The starting design was a 63-residue minibinder that laid two helices and a C-terminal loop against its target, a DeoR-family transcriptional regulator from Enterobacterales. All structures and outcomes described here were predicted by computation, and none was measured.

Target sequence: MLPEERQSFIYSYLYQHAYVTFSALAQLLNVSHMTIRRDIQMLEKDGKVTIISGGAKLNEALKQELPWQEKAQLHHQTKRNIARVAETLVESGQVIYLDAGTTTYEIARSIGDQLKKVTIVTNDFTIGDYLMERQHITFFHTGGQVDRRNRSCIGNSAAAFIRGLNLDIAFISTSSWDIEHGLSTPDEGKALVKQAALASSRRNVLVSDSSKYGKYGMFHICPLQAFDDIIHDDLLPEELQEKIKQLAINLHVVKS

Starting binder sequence: MTDAELQERFRRLFRDWRRIIQRIKDEGGEPSEAQRREAGAKAVAILDFFLQNPERVKPVLSE

Backbone model:
Amino acid sequence: MLPEERQSFIYSYLYQHAYVTFSALAQLLNVSHMTIRRDIQMLEKDGKVTIISGGAKLNEALKQELPWQEKAQLHHQTKRNIARVAETLVESGQVIYLDAGTTTYEIARSIGDQLKKVTIVTNDFTIGDYLMERQHITFFHTGGQVDRRNRSCIGNSAAAFIRGLNLDIAFISTSSWDIEHGLSTPDEGKALVKQAALASSRRNVLVSDSSKYGKYGMFHICPLQAFDDIIHDDLLPEELQEKIKQLAINLHVVKS
Amino acid sequence: MTDAELQERFRRLFRDWRRIIQRIKDEGGEPSEAQRREAGAKAVAILDFFLQNPERVKPVLSE
Repeated sequence: MLPEERQSFIYSYLYQHAYVTFSALAQLLNVSHMTIRRDIQMLEKDGKVTIISGGAKLNEALKQELPWQEKAQLHHQTKRNIARVAETLVESGQVIYLDAGTTTYEIARSIGDQLKKVTIVTNDFTIGDYLMERQHITFFHTGGQVDRRNRSCIGNSAAAFIRGLNLDIAFISTSSWDIEHGLSTPDEGKALVKQAALASSRRNVLVSDSSKYGKYGMFHICPLQAFDDIIHDDLLPEELQEKIKQLAINLHVVKS
Repeated sequence: MTDAELQERFRRLFRDWRRIIQRIKDEGGEPSEAQRREAGAKAVAILDFFLQNPERVKPVLSE
């Protein structure tokens, strides 16, 4: 593989997955760690990436989130592993908010397979459709302006419904987060809904896989300290895990 | 799945990614957002497939 083709591959990967390790690239591309570092240094000179501890991240702000159906095709086993841990935080009698997303959809499925008697609130149409067939679960859909791309409701109407509730746990998904920017999104209507859920819940849980770390969007949602728990896969760099623990956040690490 | 079947599937992923990159080059200029997503999804699939089967698909990397 020529250097130009190798650099194109690294950049392609980082566009979809905001972080990658030197070790994973060196193994796949059959070159030394130093060769990967040099390739990434060339991308850094072009302003496309930033070198971080043990890897690289994309410099570009997230401008558009993937549609729901495309997200559903990615990291499926990781999402199931996250969902299993998330379900253990749920007790019978609780009111649970499930934010729109493919990771939270797996949480809905994990809860639906249990005999726990809970109330679920969601803005996600795919979660709502699944719950329609689960008679032991009481659920509410927020309604509001439809975002067809994410198969969910967003904006002030959905946020207002949530603000009228007392939630025991909110499971929040995101397409972008990091230590500096906290959670953010390119979509103002999604920011409003997530902020309403965070403000209305006793326990806030971030559920995300490593592909979402290192991106930021135009609209700030919250600092990372707004979460009581983060459930994340084991591809999150150790240095970041230590920083999260220093913020008094309970970090739950699952196998990817 | 046999080693030959795994290796052929891995080659297909690389061929698909190379076609996307070549199309971007042939059009010139900056790739569109859709082109970047398509190339990125394929690159992630390549790495994920390799990490699940490293020793069985490693010979393809020497081609």

On the binder's first helix, Trp17 lay against target Glu5, Ser8 and Phe9 and hydrogen-bonded to Ser12, while Arg18 and Lys25 formed salt bridges with target Glu5 and Glu4. The second helix ran from target Tyr15, across Phe9 and Tyr13, to Leu28, around which binder Phe10, Ile46, Leu47, Phe50 and Leu61 gathered. Each mutant changed the binder and was compared with the running best, initially this design.

Leu47Met, on the second helix, outperformed the starting design in silico. Methionine met the same target residues as leucine, Tyr13, Ala24 and Leu28, and binder Leu61 gained a backbone hydrogen bond to target Asn30. A flexible, unbranched side chain may have fitted this hydrophobic patch more comfortably. The mutant became the running best.

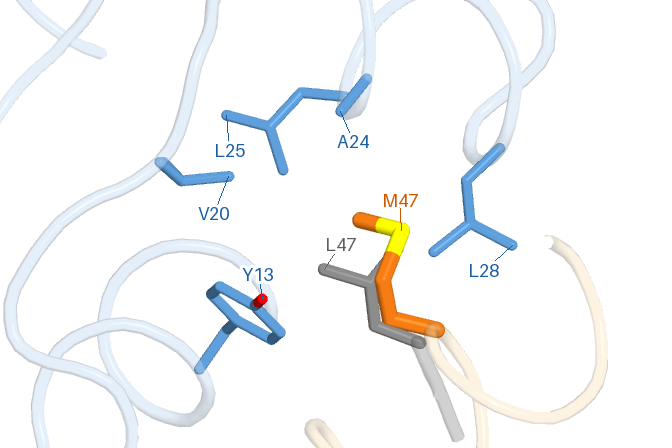
Leu47Met beside target Tyr13, Ala24 and Leu28, with the old side chain in gray, the new one in orange and target residues in blue. In every panel, a dashed line is a polar contact in that particular model; the text counts only contacts that most of the models share.

Ala39Leu and Phe50Asp, both on the second helix, together underperformed in silico. Leu39 reached target Tyr15, where alanine had only grazed Ser12. Asp50 kept phenylalanine's contact with target Leu28 but lost Gln27, and binder Leu61 gave up its bond to target Asn30 while meeting Leu29. A charge beside a hydrophobic leucine was a plausible cost, though the changes were not separated.

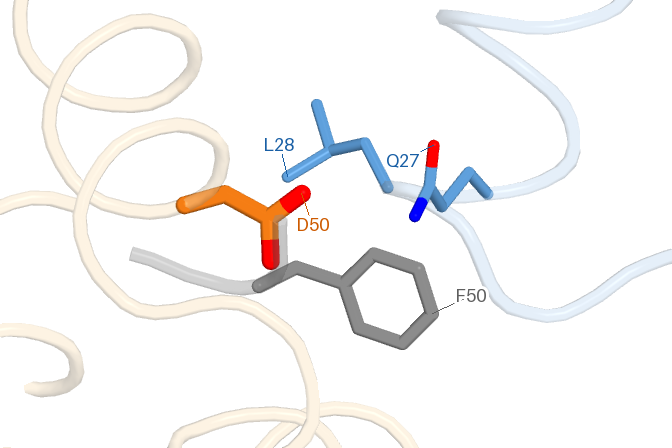
Phe50Asp with target Gln27 and Leu28.

With Arg37Trp, on the same helix, the binder underperformed the running best in silico. Arginine had only skimmed target Tyr15 and Gln16, whereas tryptophan rested on Leu66 and Glu70 and made a backbone hydrogen bond to Gln16. These added contacts did not explain the result.

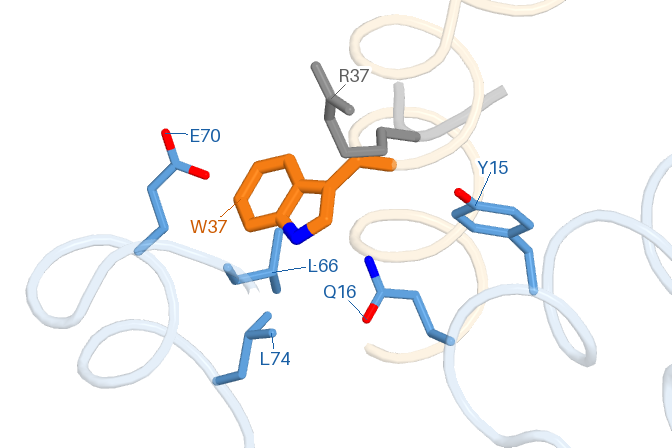
Arg37Trp near target Tyr15, Gln16, Leu66 and Glu70.

The mutant combining Arg36Leu on the second helix with Leu61Asn in the loop outperformed the running best in silico. Position 36 gave up a salt bridge with target Glu60 but now lay against Tyr11 as well as Tyr15, aromatic rings that suit an aliphatic partner. Asn61 largely let go of target Leu28 and Asn30. Its binder neighbours took over, with Pro59 settling on target Asn30 and Val60 forming a backbone-to-backbone hydrogen bond with Leu28. Either region could have supplied the gain, and both changes joined Met47 in the running best.

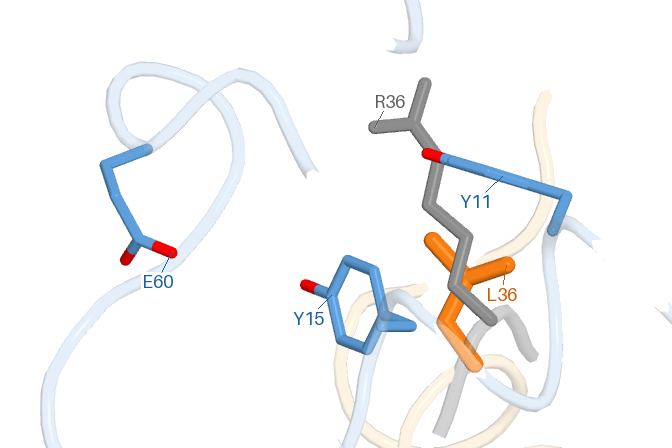
Arg36Leu with target Tyr11, Tyr15 and Glu60.

Trp17Phe on the first helix, paired with Val44Ala on the second, underperformed by a wide margin in silico. Phe17 held on to target Phe9 and Ser12 but lost Met1, Glu5, Ser8 and the Ser12 hydrogen bond. Of valine's target partners, Tyr13, Gln16 and His75, Ala44 retained only Gln16. Both helices thus covered less of the target.

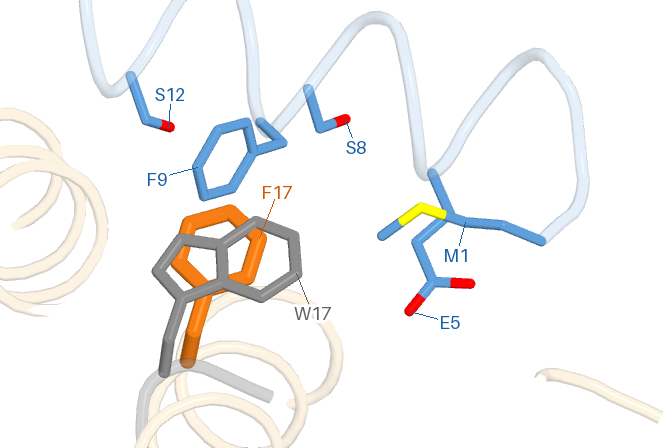
Trp17Phe among target Met1, Glu5, Ser8, Phe9 and Ser12.

A mutant carrying Phe10Met and Trp17Phe, both on the first helix, underperformed in silico. Met10 only brushed target Leu28, on which the phenylalanine ring had rested, and Phe17 shed the same contacts as before. The pairing left each change's share unclear.

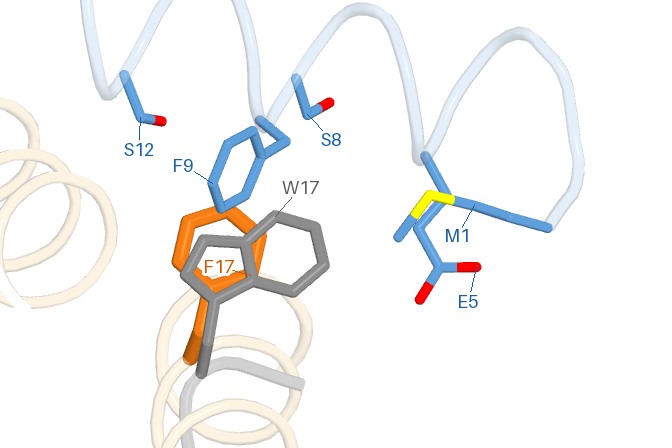
Trp17Phe against target Phe9 and Ser12, with Met1, Glu5 and Ser8 also drawn.

Glu33Asp, early in the second helix, performed about level with the running best in silico and was not kept. Glutamate had been in marginal contact with target Tyr15, Lys63 and Gln64. The shorter aspartate sat against Tyr15 and hydrogen-bonded to it, but a bond at this edge may have been worth little more than the bonds to water it replaced.

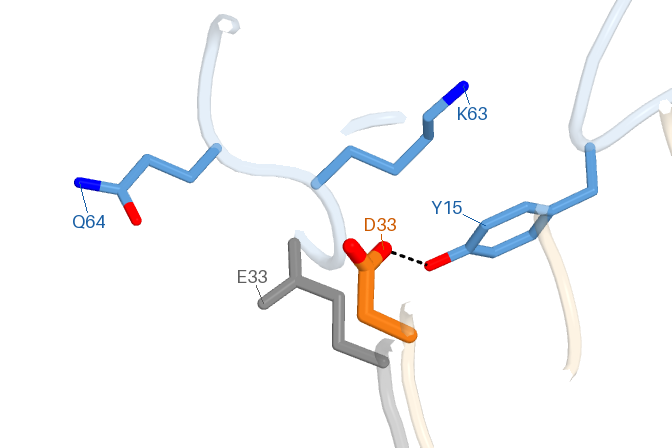
Glu33Asp near target Tyr15, Lys63 and Gln64.

When Trp17Phe was combined with Lys42Tyr on the second helix, the mutant heavily underperformed in silico. Phe17 was again reduced to target Phe9 and Ser12, with no hydrogen bond. Neither lysine nor tyrosine at position 42 touched the target consistently, so any effect there was probably indirect.

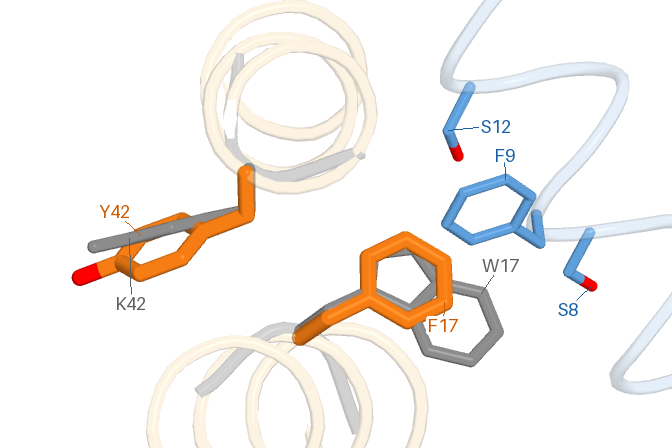
Trp17Phe and Lys42Tyr with target Ser8, Phe9 and Ser12, the old binder overlaid on the new pose.

Trp17Phe alone underperformed in silico. The same contacts disappeared, suggesting that the site needed tryptophan's broad indole, its NH donor to target Ser12, or both. The drop was smaller than with Val44Ala or Lys42Tyr added, so each of those probably carried its own cost, while Phe10Met had added no clear penalty.

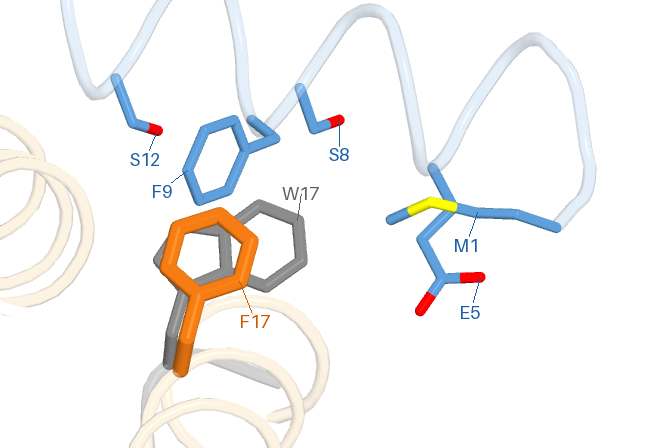
Trp17Phe alone, with target Met1, Glu5, Ser8, Phe9 and Ser12.

Met47Arg underperformed sharply in silico. Arginine hydrogen-bonded to target Tyr13 and the backbone of Leu235, but it lost Ala24, and binder Ile46 came off target Leu28. The new bonds apparently could not pay for bringing a long, charged side chain into a hydrophobic patch.

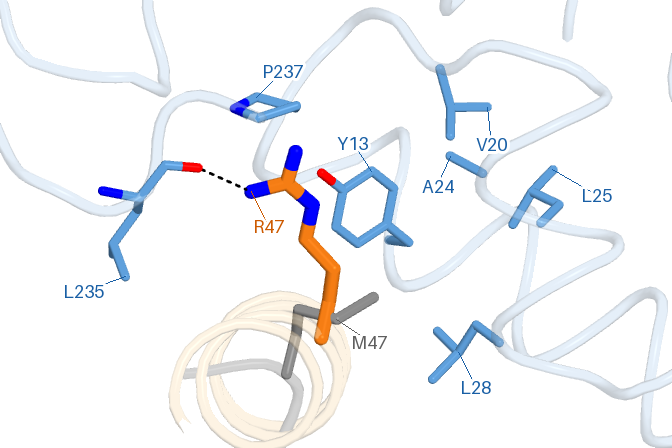
Met47Arg with target Tyr13, Ala24, Leu28 and Leu235.

Tyrosine at that position, Met47Tyr, also underperformed greatly in silico. The ring met target Tyr13 and Ala24 but no longer Leu28, while binder Asn61 picked up target Met1. Leucine and methionine had each bridged all three residues of the patch, whereas tyrosine and arginine each missed one, suggesting a site shaped for a medium-sized, nonpolar chain.

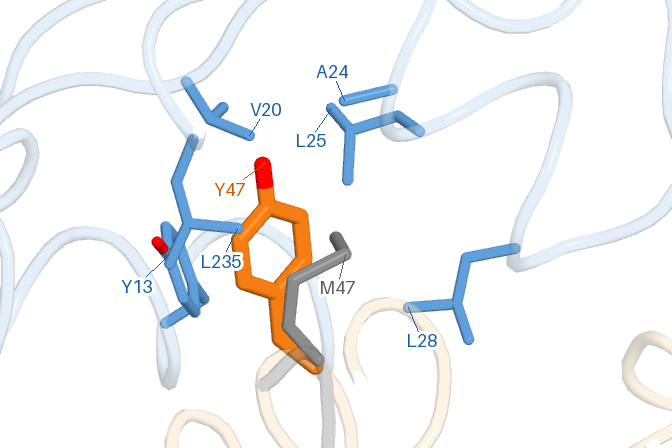
Met47Tyr with target Tyr13, Ala24 and Leu28.

The Arg37Tyr mutant underperformed in silico. Arginine had hovered loosely by target Tyr15, Gln16, Gln64, Glu65, Leu66 and Glu70. Tyrosine pressed on Tyr15, Gln16, Lys63 and Leu66 and made hydrogen bonds involving backbone atoms with Gln16 and Gln64, and binder Val60 reached target Met1. As with tryptophan, a richer set of contacts failed to account for the outcome.

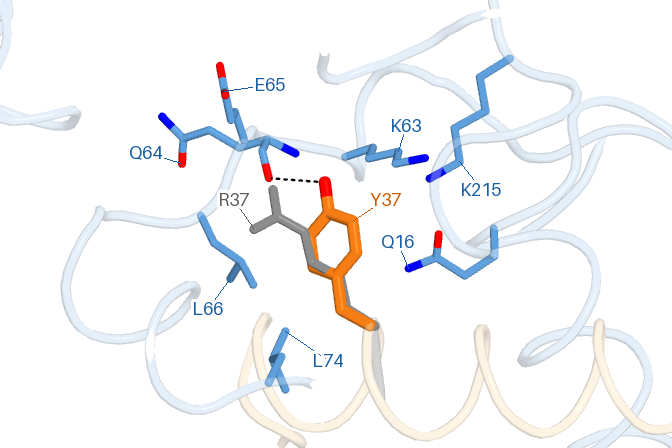
Arg37Tyr near target Gln16, Lys63, Gln64 and Leu66, the old binder superimposed on the new pose.

Leu36Arg, a reversion, came with Gln52Val later in the second helix, and the pair underperformed in silico. Arg36 stayed on target Tyr15 but swapped nonpolar contact with Tyr11 for a hydrogen bond, and binder Glu33 gained one to target Tyr15. Val52 lost only a faint contact with target Ser256. This was consistent with the tyrosines preferring leucine, without isolating that effect.

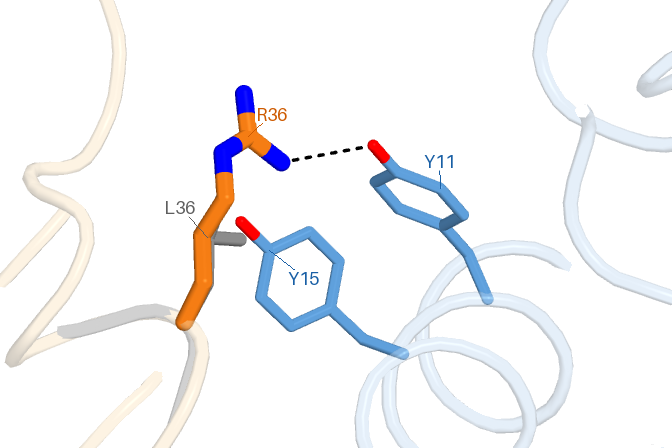
Leu36Arg with target Tyr11 and Tyr15, the old binder overlaid on the new pose.

Phe14Met on the first helix and Pro59Gly in the loop together roughly matched the running best in silico and were not adopted. Met14 loosened phenylalanine's hold on target Met1 and Phe9, and Gly59 only grazed Gln27 and Leu28, where proline had rested on Leu28 and Asn30. Binder Val60 gained target Met1, which may have compensated, or these outer contacts may have mattered little.

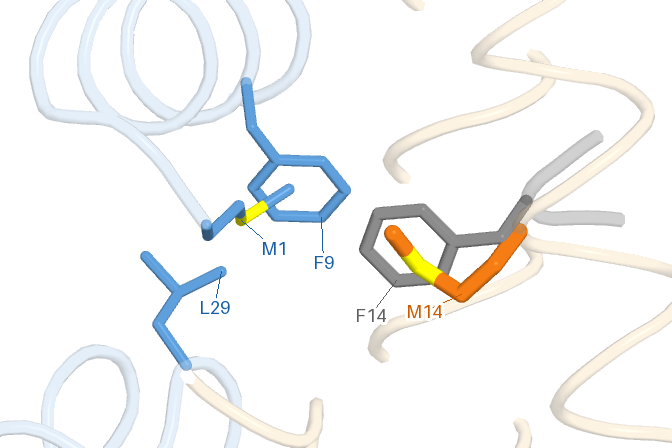
Phe14Met near target Met1, Phe9 and Leu29.

Reversing a charge with Arg37Glu gave a mutant that underperformed in silico. Glutamate lay against target Leu66 but brought its negative charge close to Glu70. Repulsion was a likely contributor, and since both neutral aromatics had also fallen short, arginine's positive charge may have been useful near target Glu65 and Glu70 even without a steady salt bridge.

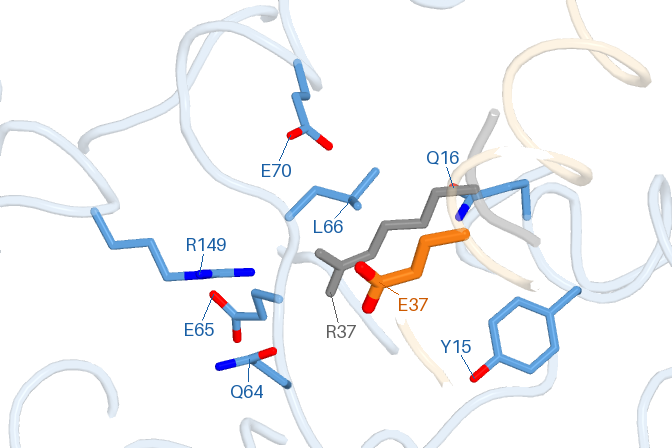
Arg37Glu near target Glu65, Leu66 and Glu70.

Leu36Trp with Arg37Ala underperformed the running best in silico. Trp36 kept target Tyr11 and Tyr15 and added Ser12, and binder Met47 gained target Leu25. Ala37 only skimmed Tyr15, Gln16 and Leu66, out of reach of the target glutamates. Losing arginine could again have been the cost, but the bulkier residue at 36 could not be ruled out.

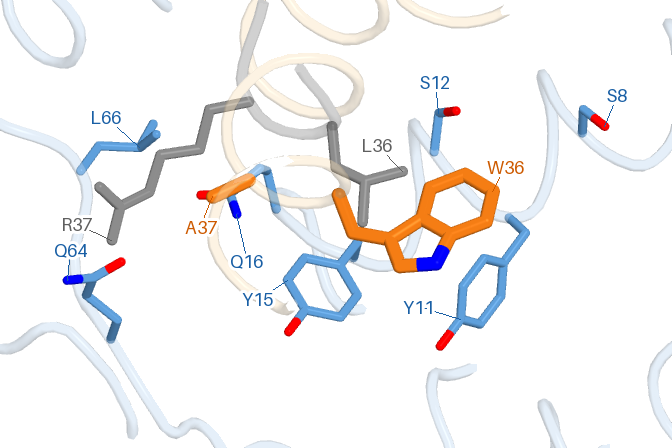
Leu36Trp and Arg37Ala with target Tyr11, Ser12, Tyr15, Gln16 and Leu66.

Gly40Glu, midway along the second helix, underperformed severely in silico. Glycine had sat in light contact with target Ser12 and Gln16, and the mutant could not be placed on the target with any confidence. The helix probably passed too close there to admit a long, charged side chain.

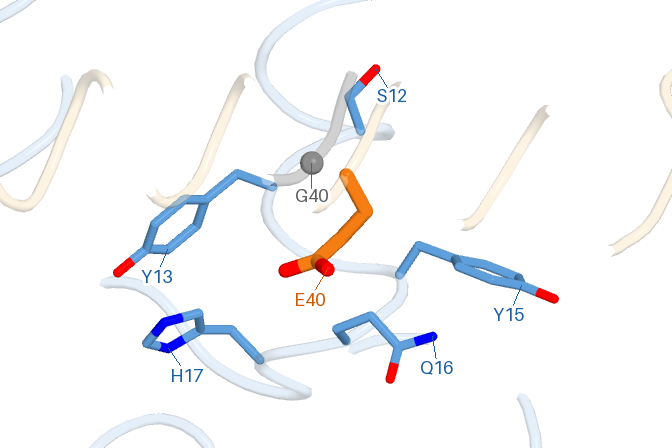
Gly40Glu with target Ser12, Tyr13, Tyr15 and Gln16.

Phe50Ile, together with Ser62Gly in the loop, underperformed by a large margin in silico. Ile50 kept target Leu28 but lost Gln27, and Gly62 traded a slight contact with Asn30 for one with Met1. Binder Phe10 and Ile46 both left target Leu28, while binder Met47 lost target Ala24 and gained Phe9. The phenylalanine ring may have organised this cluster, though a more flexible loop could also have contributed.

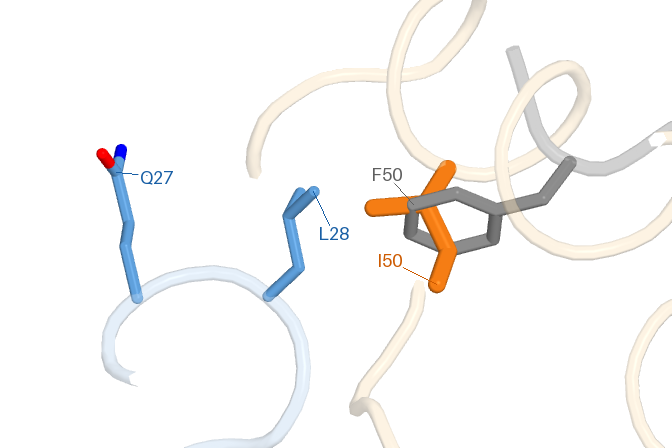
Phe50Ile with target Gln27 and Leu28.

The best design overall carried Leu47Met, Arg36Leu and Leu61Asn. It far outperformed the starting design in silico, and its interface was predicted with confidence.

Final binder sequence: MTDAELQERFRRLFRDWRRIIQRIKDEGGEPSEAQLREAGAKAVAIMDFFLQNPERVKPVNSE

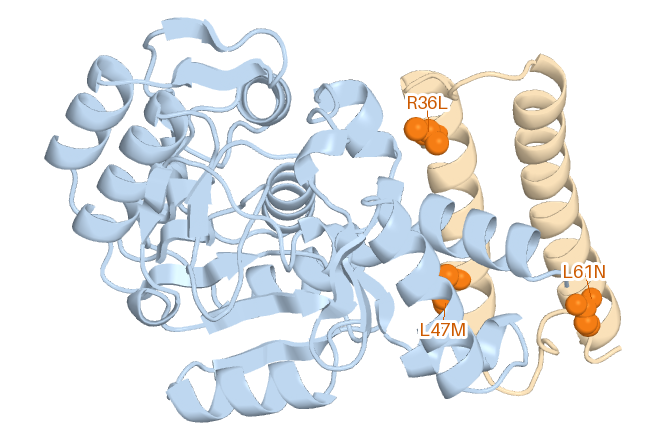
The whole final complex, with the target in pale blue, the binder in pale orange and the side chains that differ from the start as orange spheres.

The predictions favored a largely hydrophobic binder face with two main anchors. One was tryptophan at 17, covering target Phe9 and its neighbours and hydrogen-bonding to Ser12. The other was methionine at 47, bridging target Tyr13, Ala24 and Leu28, with binder Phe10, Ile46 and Phe50 also closing around Leu28. Binder Ala43 and Val44 supplied compact nonpolar contact with target Tyr13. On evidence from paired changes, the predictions also leaned toward phenylalanine at 50, leucine at 36 against target Tyr11 and Tyr15, and a loop with Asn61 in which the Val60 backbone bonded to target Leu28. At the edges, binder Arg18 kept its salt bridge to target Glu5, arginine was preferred at 37, and the changes tried at 14, 33 and 59 were tolerated.

The predictions disfavored a smaller ring at 17, arginine or tyrosine at 47, aromatic or acidic residues at 37, glutamate in the close approach at 40, and probably alanine at 44 or tyrosine at 42. Extra contacts and hydrogen bonds often brought no predicted benefit, and a close fit to the target's hydrophobic surface appeared to count for more.